The binding site on the bacterial heat-inducible transcription repressor HrcA posed a problem of mixed chemistry. Nonpolar side chains lay among charged groups and exposed backbone, so a partner had to cover the greasy surface without depriving polar atoms of hydrogen bonds. All structures and binding effects described here were predicted by computation, and none was measured.

Target sequence: MSEERKKRVLQAIVKHFVETAEPVGSNTILVSYQFHVSPATIRNDMMSLEKEGFISQPHTSAGRVPTDKGYRAFVDEIADFEKARKEAQKALVQIRKEHKTQKIRERLHEAVSLMARATNLVSFATTPDNDRTFFLGMSNVLRQPEFAQDSVRACEVIEVLEKHDNFVNTLNDLEITDKIKAFIGEENILPQTQSCSIIVTKYQKDGFEGYFGVLGPKRMRYAFNIVMVEEIKKLLNES

Starting 72-residue minibinder: DEDERLEPRFIRILRRLRRRLDRAIDDFAASGSDSDLEIVVDLAEAYPLFLKIYQKFRARRRRRRRRRRRRR

A model of the two together, with the target as the first chain:
Amino acid sequence: MSEERKKRVLQAIVKHFVETAEPVGSNTILVSYQFHVSPATIRNDMMSLEKEGFISQPHTSAGRVPTDKGYRAFVDEIADFEKARKEAQKALVQIRKEHKTQKIRERLHEAVSLMARATNLVSFATTPDNDRTFFLGMSNVLRQPEFAQDSVRACEVIEVLEKHDNFVNTLNDLEITDKIKAFIGEENILPQTQSCSIIVTKYQKDGFEGYFGVLGPKRMRYAFNIVMVEEIKKLLNES
Amino acid sequence: DEDERLEPRFIRILRRLRRRLDRAIDDFAASGSDSDLEIVVDLAEAYPLFLKIYQKFRARRRRRRRRRRRRR
Repeated sequence: MSEERKKRVLQAIVKHFVETAEPVGSNTILVSYQFHVSPATIRNDMMSLEKEGFISQPHTSAGRVPTDKGYRAFVDEIADFEKARKEAQKALVQIRKEHKTQKIRERLHEAVSLMARATNLVSFATTPDNDRTFFLGMSNVLRQPEFAQDSVRACEVIEVLEKHDNFVNTLNDLEITDKIKAFIGEENILPQTQSCSIIVTKYQKDGFEGYFGVLGPKRMRYAFNIVMVEEIKKLLNES
Repeated sequence: DEDERLEPRFIRILRRLRRRLDRAIDDFAASGSDSDLEIVVDLAEAYPLFLKIYQKFRARRRRRRRRRRRRR
């Protein structure tokens, strides 16, 4: 059992030095790695490990660091590859999630860009889990006479678009499905959107969902814009 | 009065648009991506358009104030 404890002490020394690049003393091992023995016992184990060549002092009065022999023993006999595999699997899940999220953001931006150019309106998409909203085409709407000539309407449309919470809340208050829907003027719940029309749908991609559509004056090309939202949504869904 | 309530909204919106533009520029500087640059371009076009709307509002407000003073 002292041999098993010595392996655990070597493991703690390796882990500490890998994480901190600082030589380690017996008190740190005892406290930080939850050994339930006396400090003298830890010091004796470290002395034994040093005599066997697994750890050394880099200089006088320093703590201990692993030697090459200590690292070899750790890798061959002591390392917990089951625990390491679990940690690696968690990290890989997170990396894959971040990668998928970034790919969807890029596709949403491309779809929003194409939509803004095609419709001459504000295009928008919410990111996965409704964390952000992409907008393009604020300039398109501000050039339109409904907003360029009406200070109140100009303030209202920009205020709706400038905060994620306000815009997402507006969309959540509408009955939006995976079908393309238009909400015209007073059909919109919030007063700030009642000077506008919104053509919108839910999108679903790779386990993520959100909203995708356009916003502009009530004076718009409804048939063309509805078809464009539908067609560009198809492009978004293509792999 | 509507004019008095609307002017603080214009100022607030102008400040927010500038902050959005600054953040979009920072995002582009970090990424170098065409998509981030497109956001910069859109906001850079939107800001002066909104500023022109504000300038028109101020001009109308000054004319209304002059007319009210004359009638009194």

Residues numbered above 100 belong to the target, and the rest to the binder. The binder's first helix ran along C155, I158, E159 and E162, while its second stretched from H109 past M138 to L142 and A154. Each step was compared with the baseline, the best design up to that point.

## Step 1: Positions 6 and 49

L6→R + L49→V ranked lower. R6 still lay against V152, and the shorter V49 kept L142 and R143 but no longer reached S139. Nearby, D42 and E45 each lost a hydrogen bond. Either substitution could have been responsible, and the starting design remained the baseline.

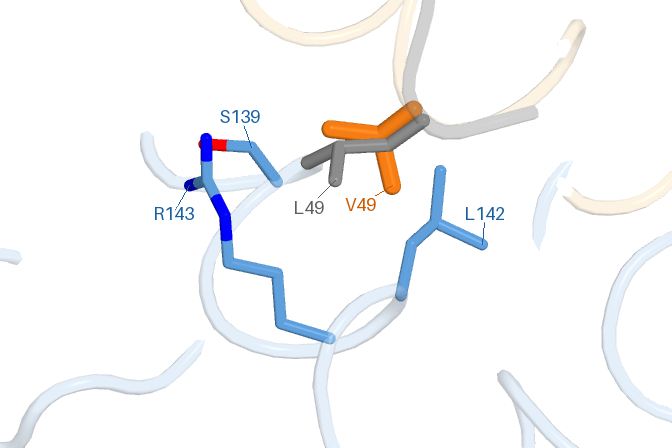
L49→V beside S139, L142 and R143, with the old side chain gray, the new one orange and target residues blue. Only one of the repeated predictions is pictured each time, with dashes for its possible hydrogen bonds; the text counts only contacts that most of the models share.

## Step 2: Positions 10 and 57

F10→L + F57→L ranked far lower. F10 had covered S151 and C155, while F57 had only grazed S151. The variant could not be placed reliably on the target. Broad aromatic faces may suit these small residues better than leucine, though neither ring was tested alone.

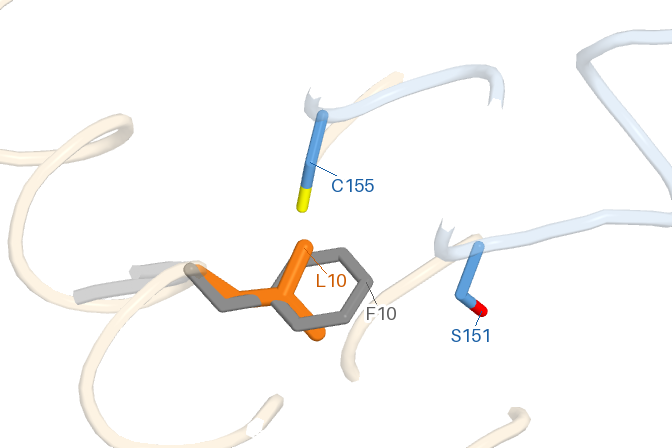
F10→L near S151 and C155.

## Step 3: Positions 13 and 38

I13→L + E38→D ranked higher and became the baseline. L13 met the same C155, I158 and E159 as isoleucine. D38 retained L136 and the hydrogen bond to S113, but gave up a hydrogen bond to H109 and a salt bridge to R117. Elsewhere, L43 reached M138. The contacts did not clearly explain the gain, although leucine generally favors a helix more than isoleucine does.

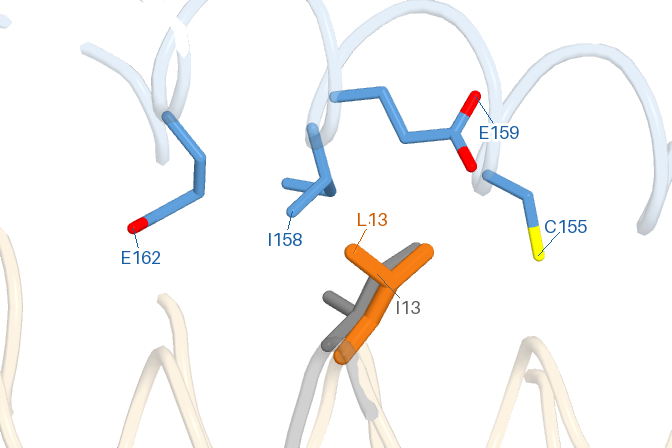
I13→L among C155, I158, E159 and E162.

## Step 4: Positions 13, 38, 42 and 50

With L13→V + D38→E + D42→Y + F50→W, the design ranked lower. V13 scarcely reached leucine's partners, and W50 lost I158. E38 recovered the R117 salt bridge but left S113 and L136. D42 had hydrogen-bonded to the backbone of G137, M138 and S139, whereas Y42 bonded to the backbone of R117. Looser packing and the loss of that network were both plausible costs.

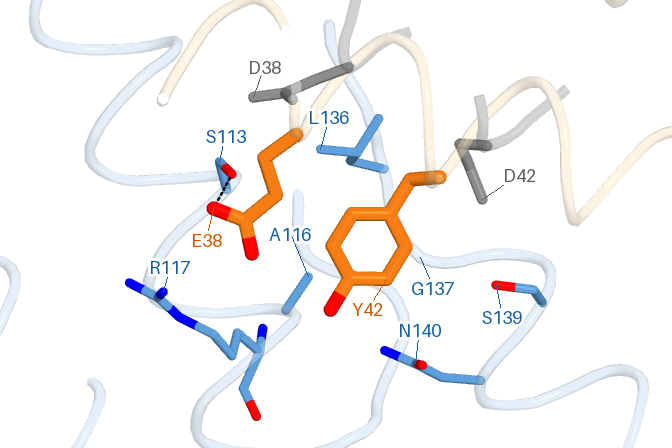
D42→Y and D38→E with S113, A116, R117, L136, G137, S139 and N140.

## Step 5: Positions 35 and 42

S35→H + D42→Q also ranked lower. H35 added contact with F134 but lost the backbone hydrogen bond to H109. Q42 traded aspartate's network for a bond to the F135 backbone. M138 and S139 begin a target helix, where free backbone NH groups typically welcome a carboxylate, so a neutral amide was probably a poorer partner.

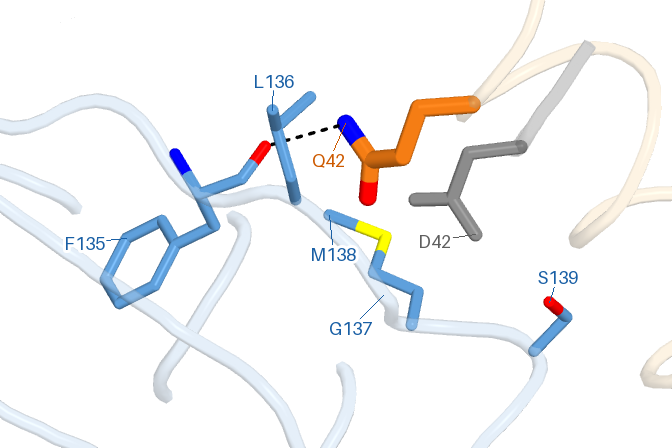
D42→Q beside F135, L136, G137, M138 and S139.

## Step 6: Positions 13 and 53

The pair L13→K + I53→V ranked far lower. K13 formed salt bridges with E159 and E162 but left C155, and R20 lost its own bridge to E162. V53 kept A148 and A154 and added S151. The likelier cost was putting a charge where leucine had covered nonpolar surface.

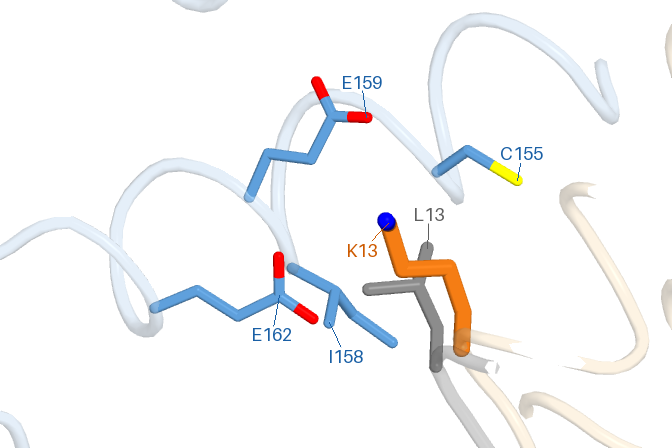
K13, from L13→K, among C155, I158, E159 and E162.

## Step 7: Positions 13 and 42

L13→R + D42→Q ranked far lower, and no dependable binding geometry emerged. The pair replaced both the leucine over C155 and I158 and the carboxylate at the target backbone. Q42 had accompanied a milder decline in step 5, again suggesting that position 13 tolerated charge poorly.

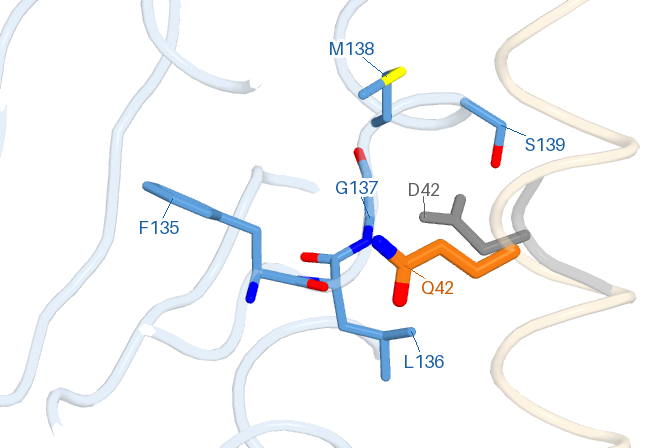
D42→Q laid onto the earlier design's pose, with F135, L136, G137, M138 and S139.

## Step 8: Positions 9, 42, 45 and 50

The combination R9→L + D42→E + E45→K + F50→A ranked lower. L9 forfeited the salt bridge to E159, and K45 the one to R143. A50 offered only a methyl group where a ring had spanned L142, A154, C155 and I158. E42 preserved most of aspartate's hydrogen bonds, so the other losses seemed likelier causes.

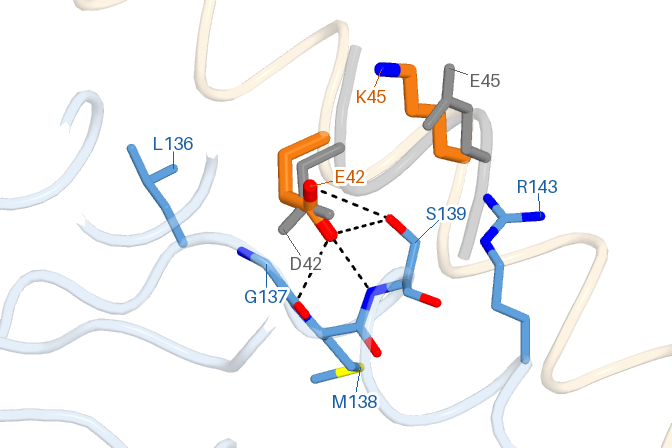
D42→E and E45→K with L136, G137, M138, S139 and R143.

## Step 9: Positions 6, 17, 20 and 49

L6→P + L17→S + R20→E + L49→Y ranked far lower, leaving the complex too uncertain to interpret. Proline could have disrupted the first helix, and serine removed the leucine covering M138 and I158. E20 reversed the charge that had paired with E162, while tyrosine added bulk where L49 had met L142 and R143. No single cause could be separated.

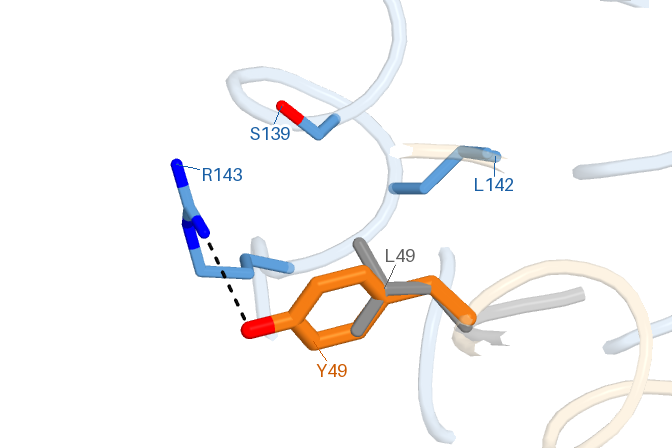
L49→Y near S139, L142 and R143.

## Step 10: Positions 17 and 20

L17→F + R20→N likewise ranked far lower, without a credible docked arrangement. L17 had fitted against M138 and I158, where a rigid ring may have been too bulky. R20 had bonded to E162 and the L161 backbone, which the shorter, neutral asparagine might not reach.

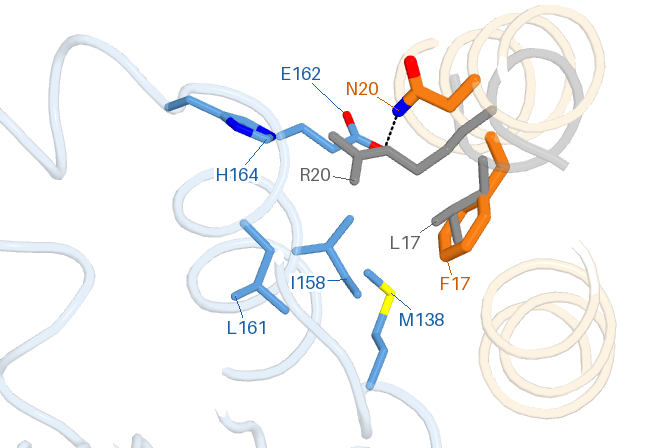
L17→F and R20→N with M138, I158, L161, E162 and H164.

## Step 11: Positions 11 and 20

I11→R + R20→M ranked higher and replaced the step 3 baseline. Position 11 made no lasting target contact before or after. M20 surrendered arginine's polar bonds and only brushed M138, but R12 now bridged to E159 and E162, and R16 no longer sat close to the like-charged K163. This rearrangement of charges may have helped. R20 proved dispensable here, casting more suspicion on position 17 in the preceding two steps.

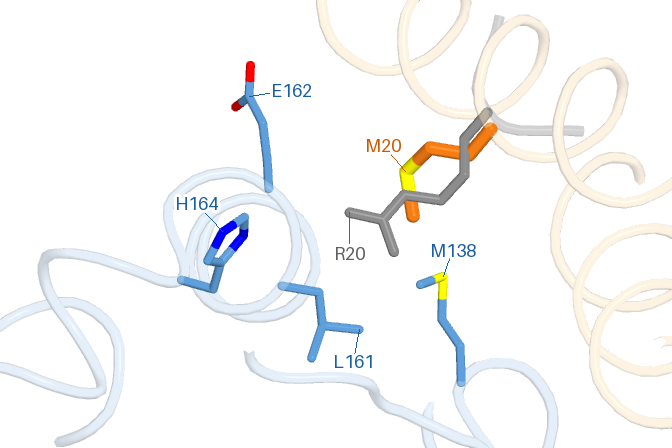
R20→M near M138, L161, E162 and H164.

## Step 12: Positions 2, 8, 46 and 49

E2→A + P8→A + A46→G + L49→V ranked higher and was carried forward. Positions 2 and 8 stayed clear of the target, although removing proline may have steadied the first helix. G46 loosened contact with M138 and S139, and V49 again kept L142 and R143. I53 gained L142, while L13 and M20 gained E162, perhaps as the helices resettled. V49 had now appeared in both a gain and a decline, leaving its own effect unresolved.

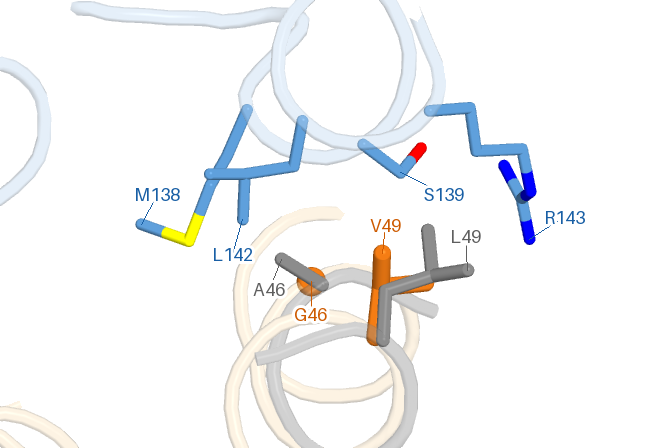
L49→V and A46→G beside M138, S139, L142 and R143.

## Step 13: Positions 7 and 35

E7→D + S35→R ranked about the same and was not kept. Position 7 had no persistent partner. R35 added contact with F134, but lost the backbone bond to H109 and approached the positive R105. These effects may have cancelled.

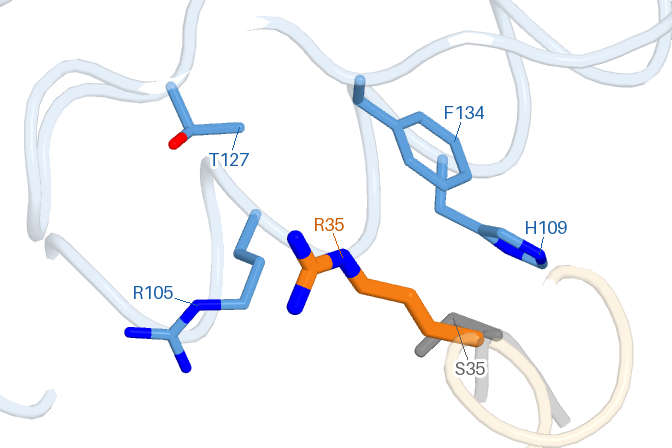
S35→R with R105, H109, T127 and F134.

## Step 14: Positions 16 and 20

After R16→H + M20→I, the ranking was essentially unchanged, and the baseline stood. H16 touched E162 without arginine's salt bridge, and I20 made no steady contact. R12 may have been sufficient to satisfy these acidic residues.

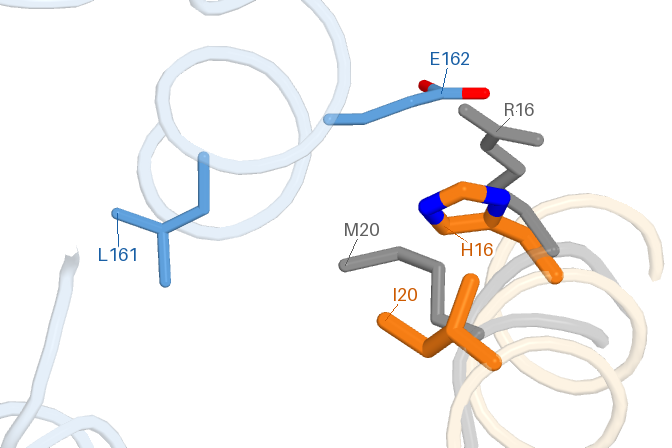
R16→H and M20→I near L161 and E162.

## Step 15: Positions 6, 20, 35 and 38

L6→V + M20→Q + S35→K + D38→E ranked far lower. V6 largely withdrew from V152, Q20 from E162, and K35 lost the backbone bond to H109. E38 kept its hydrogen bond to H109 and added S113 and L136. Small losses may have accumulated, but the contacts did not account for so large a fall.

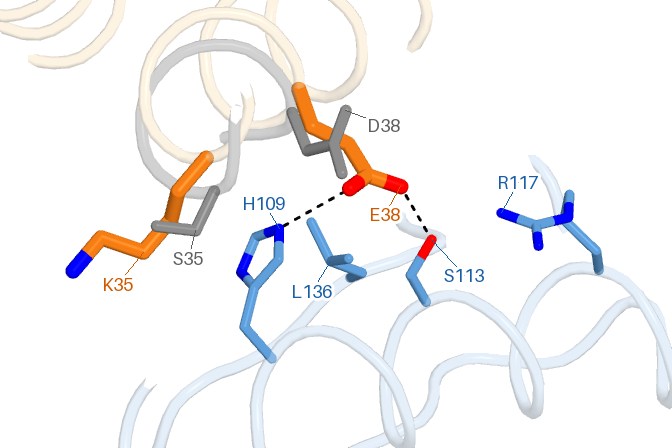
D38→E and S35→K with H109, S113, R117 and L136.

## Step 16: Positions 38 and 45

D38→L + E45→M ranked level with the baseline and was not adopted. L38 exchanged the hydrogen bond to H109 for packing against H109 and S113. Position 45 merely skimmed S139 in either form. Neither acid appeared essential in this background.

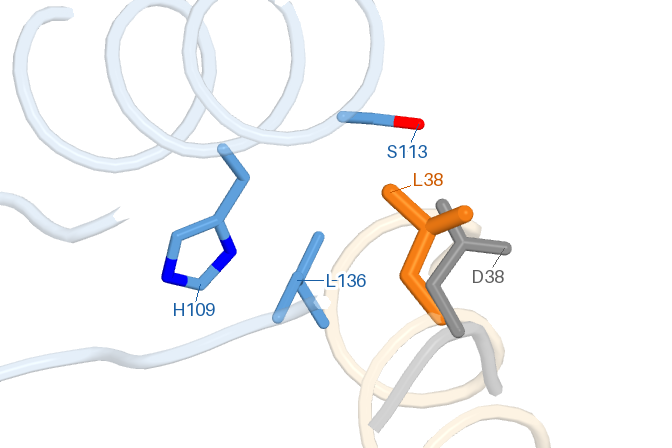
D38→L beside H109, S113 and L136.

## What the site favored

The best design came from step 12 and ranked far higher than the start, with a confidently predicted interface. It carried E2→A + P8→A + I11→R + I13→L + R20→M + E38→D + A46→G + L49→V.

Final sequence: DADERLEARFRRLLRRLRRMLDRAIDDFAASGSDSDLDIVVDLAEGYPVFLKIYQKFRARRRRRRRRRRRRR

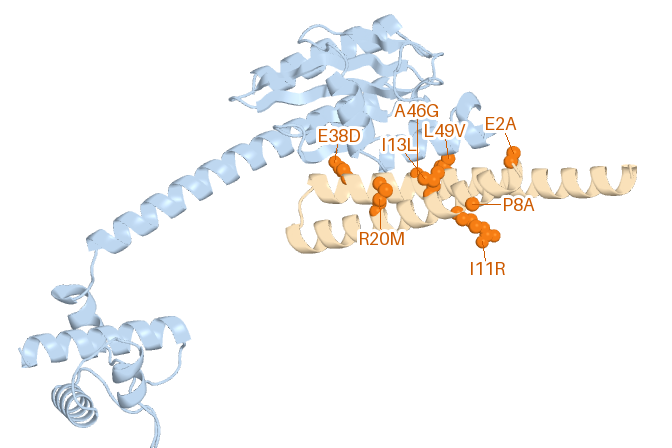
The final complex, with the target pale blue, the binder pale orange and side chains that differ from the start as orange spheres.

Because substitutions came in groups, the preferences at individual positions remained inferences. The predictions favored a nonpolar core: F10 on C155, L13 on C155 and I158, L17 on M138 and I158, and F50 and I53 on L142 and A154, with L6 and V49 at its edges. Around it they favored aspartate at position 42 against the target backbone near G137, and arginines at 9 and 12 facing E159 and E162. Positions 16, 20, 35, 38 and 45 tolerated some variation.

The predictions argued against charge at position 13, smaller side chains at 10, 13 or 50, polar or bulky replacements at 17, glutamine or tyrosine at 42, and proline in the first helix. Above all, they favored keeping the nonpolar surface covered over trading that cover for extra salt bridges.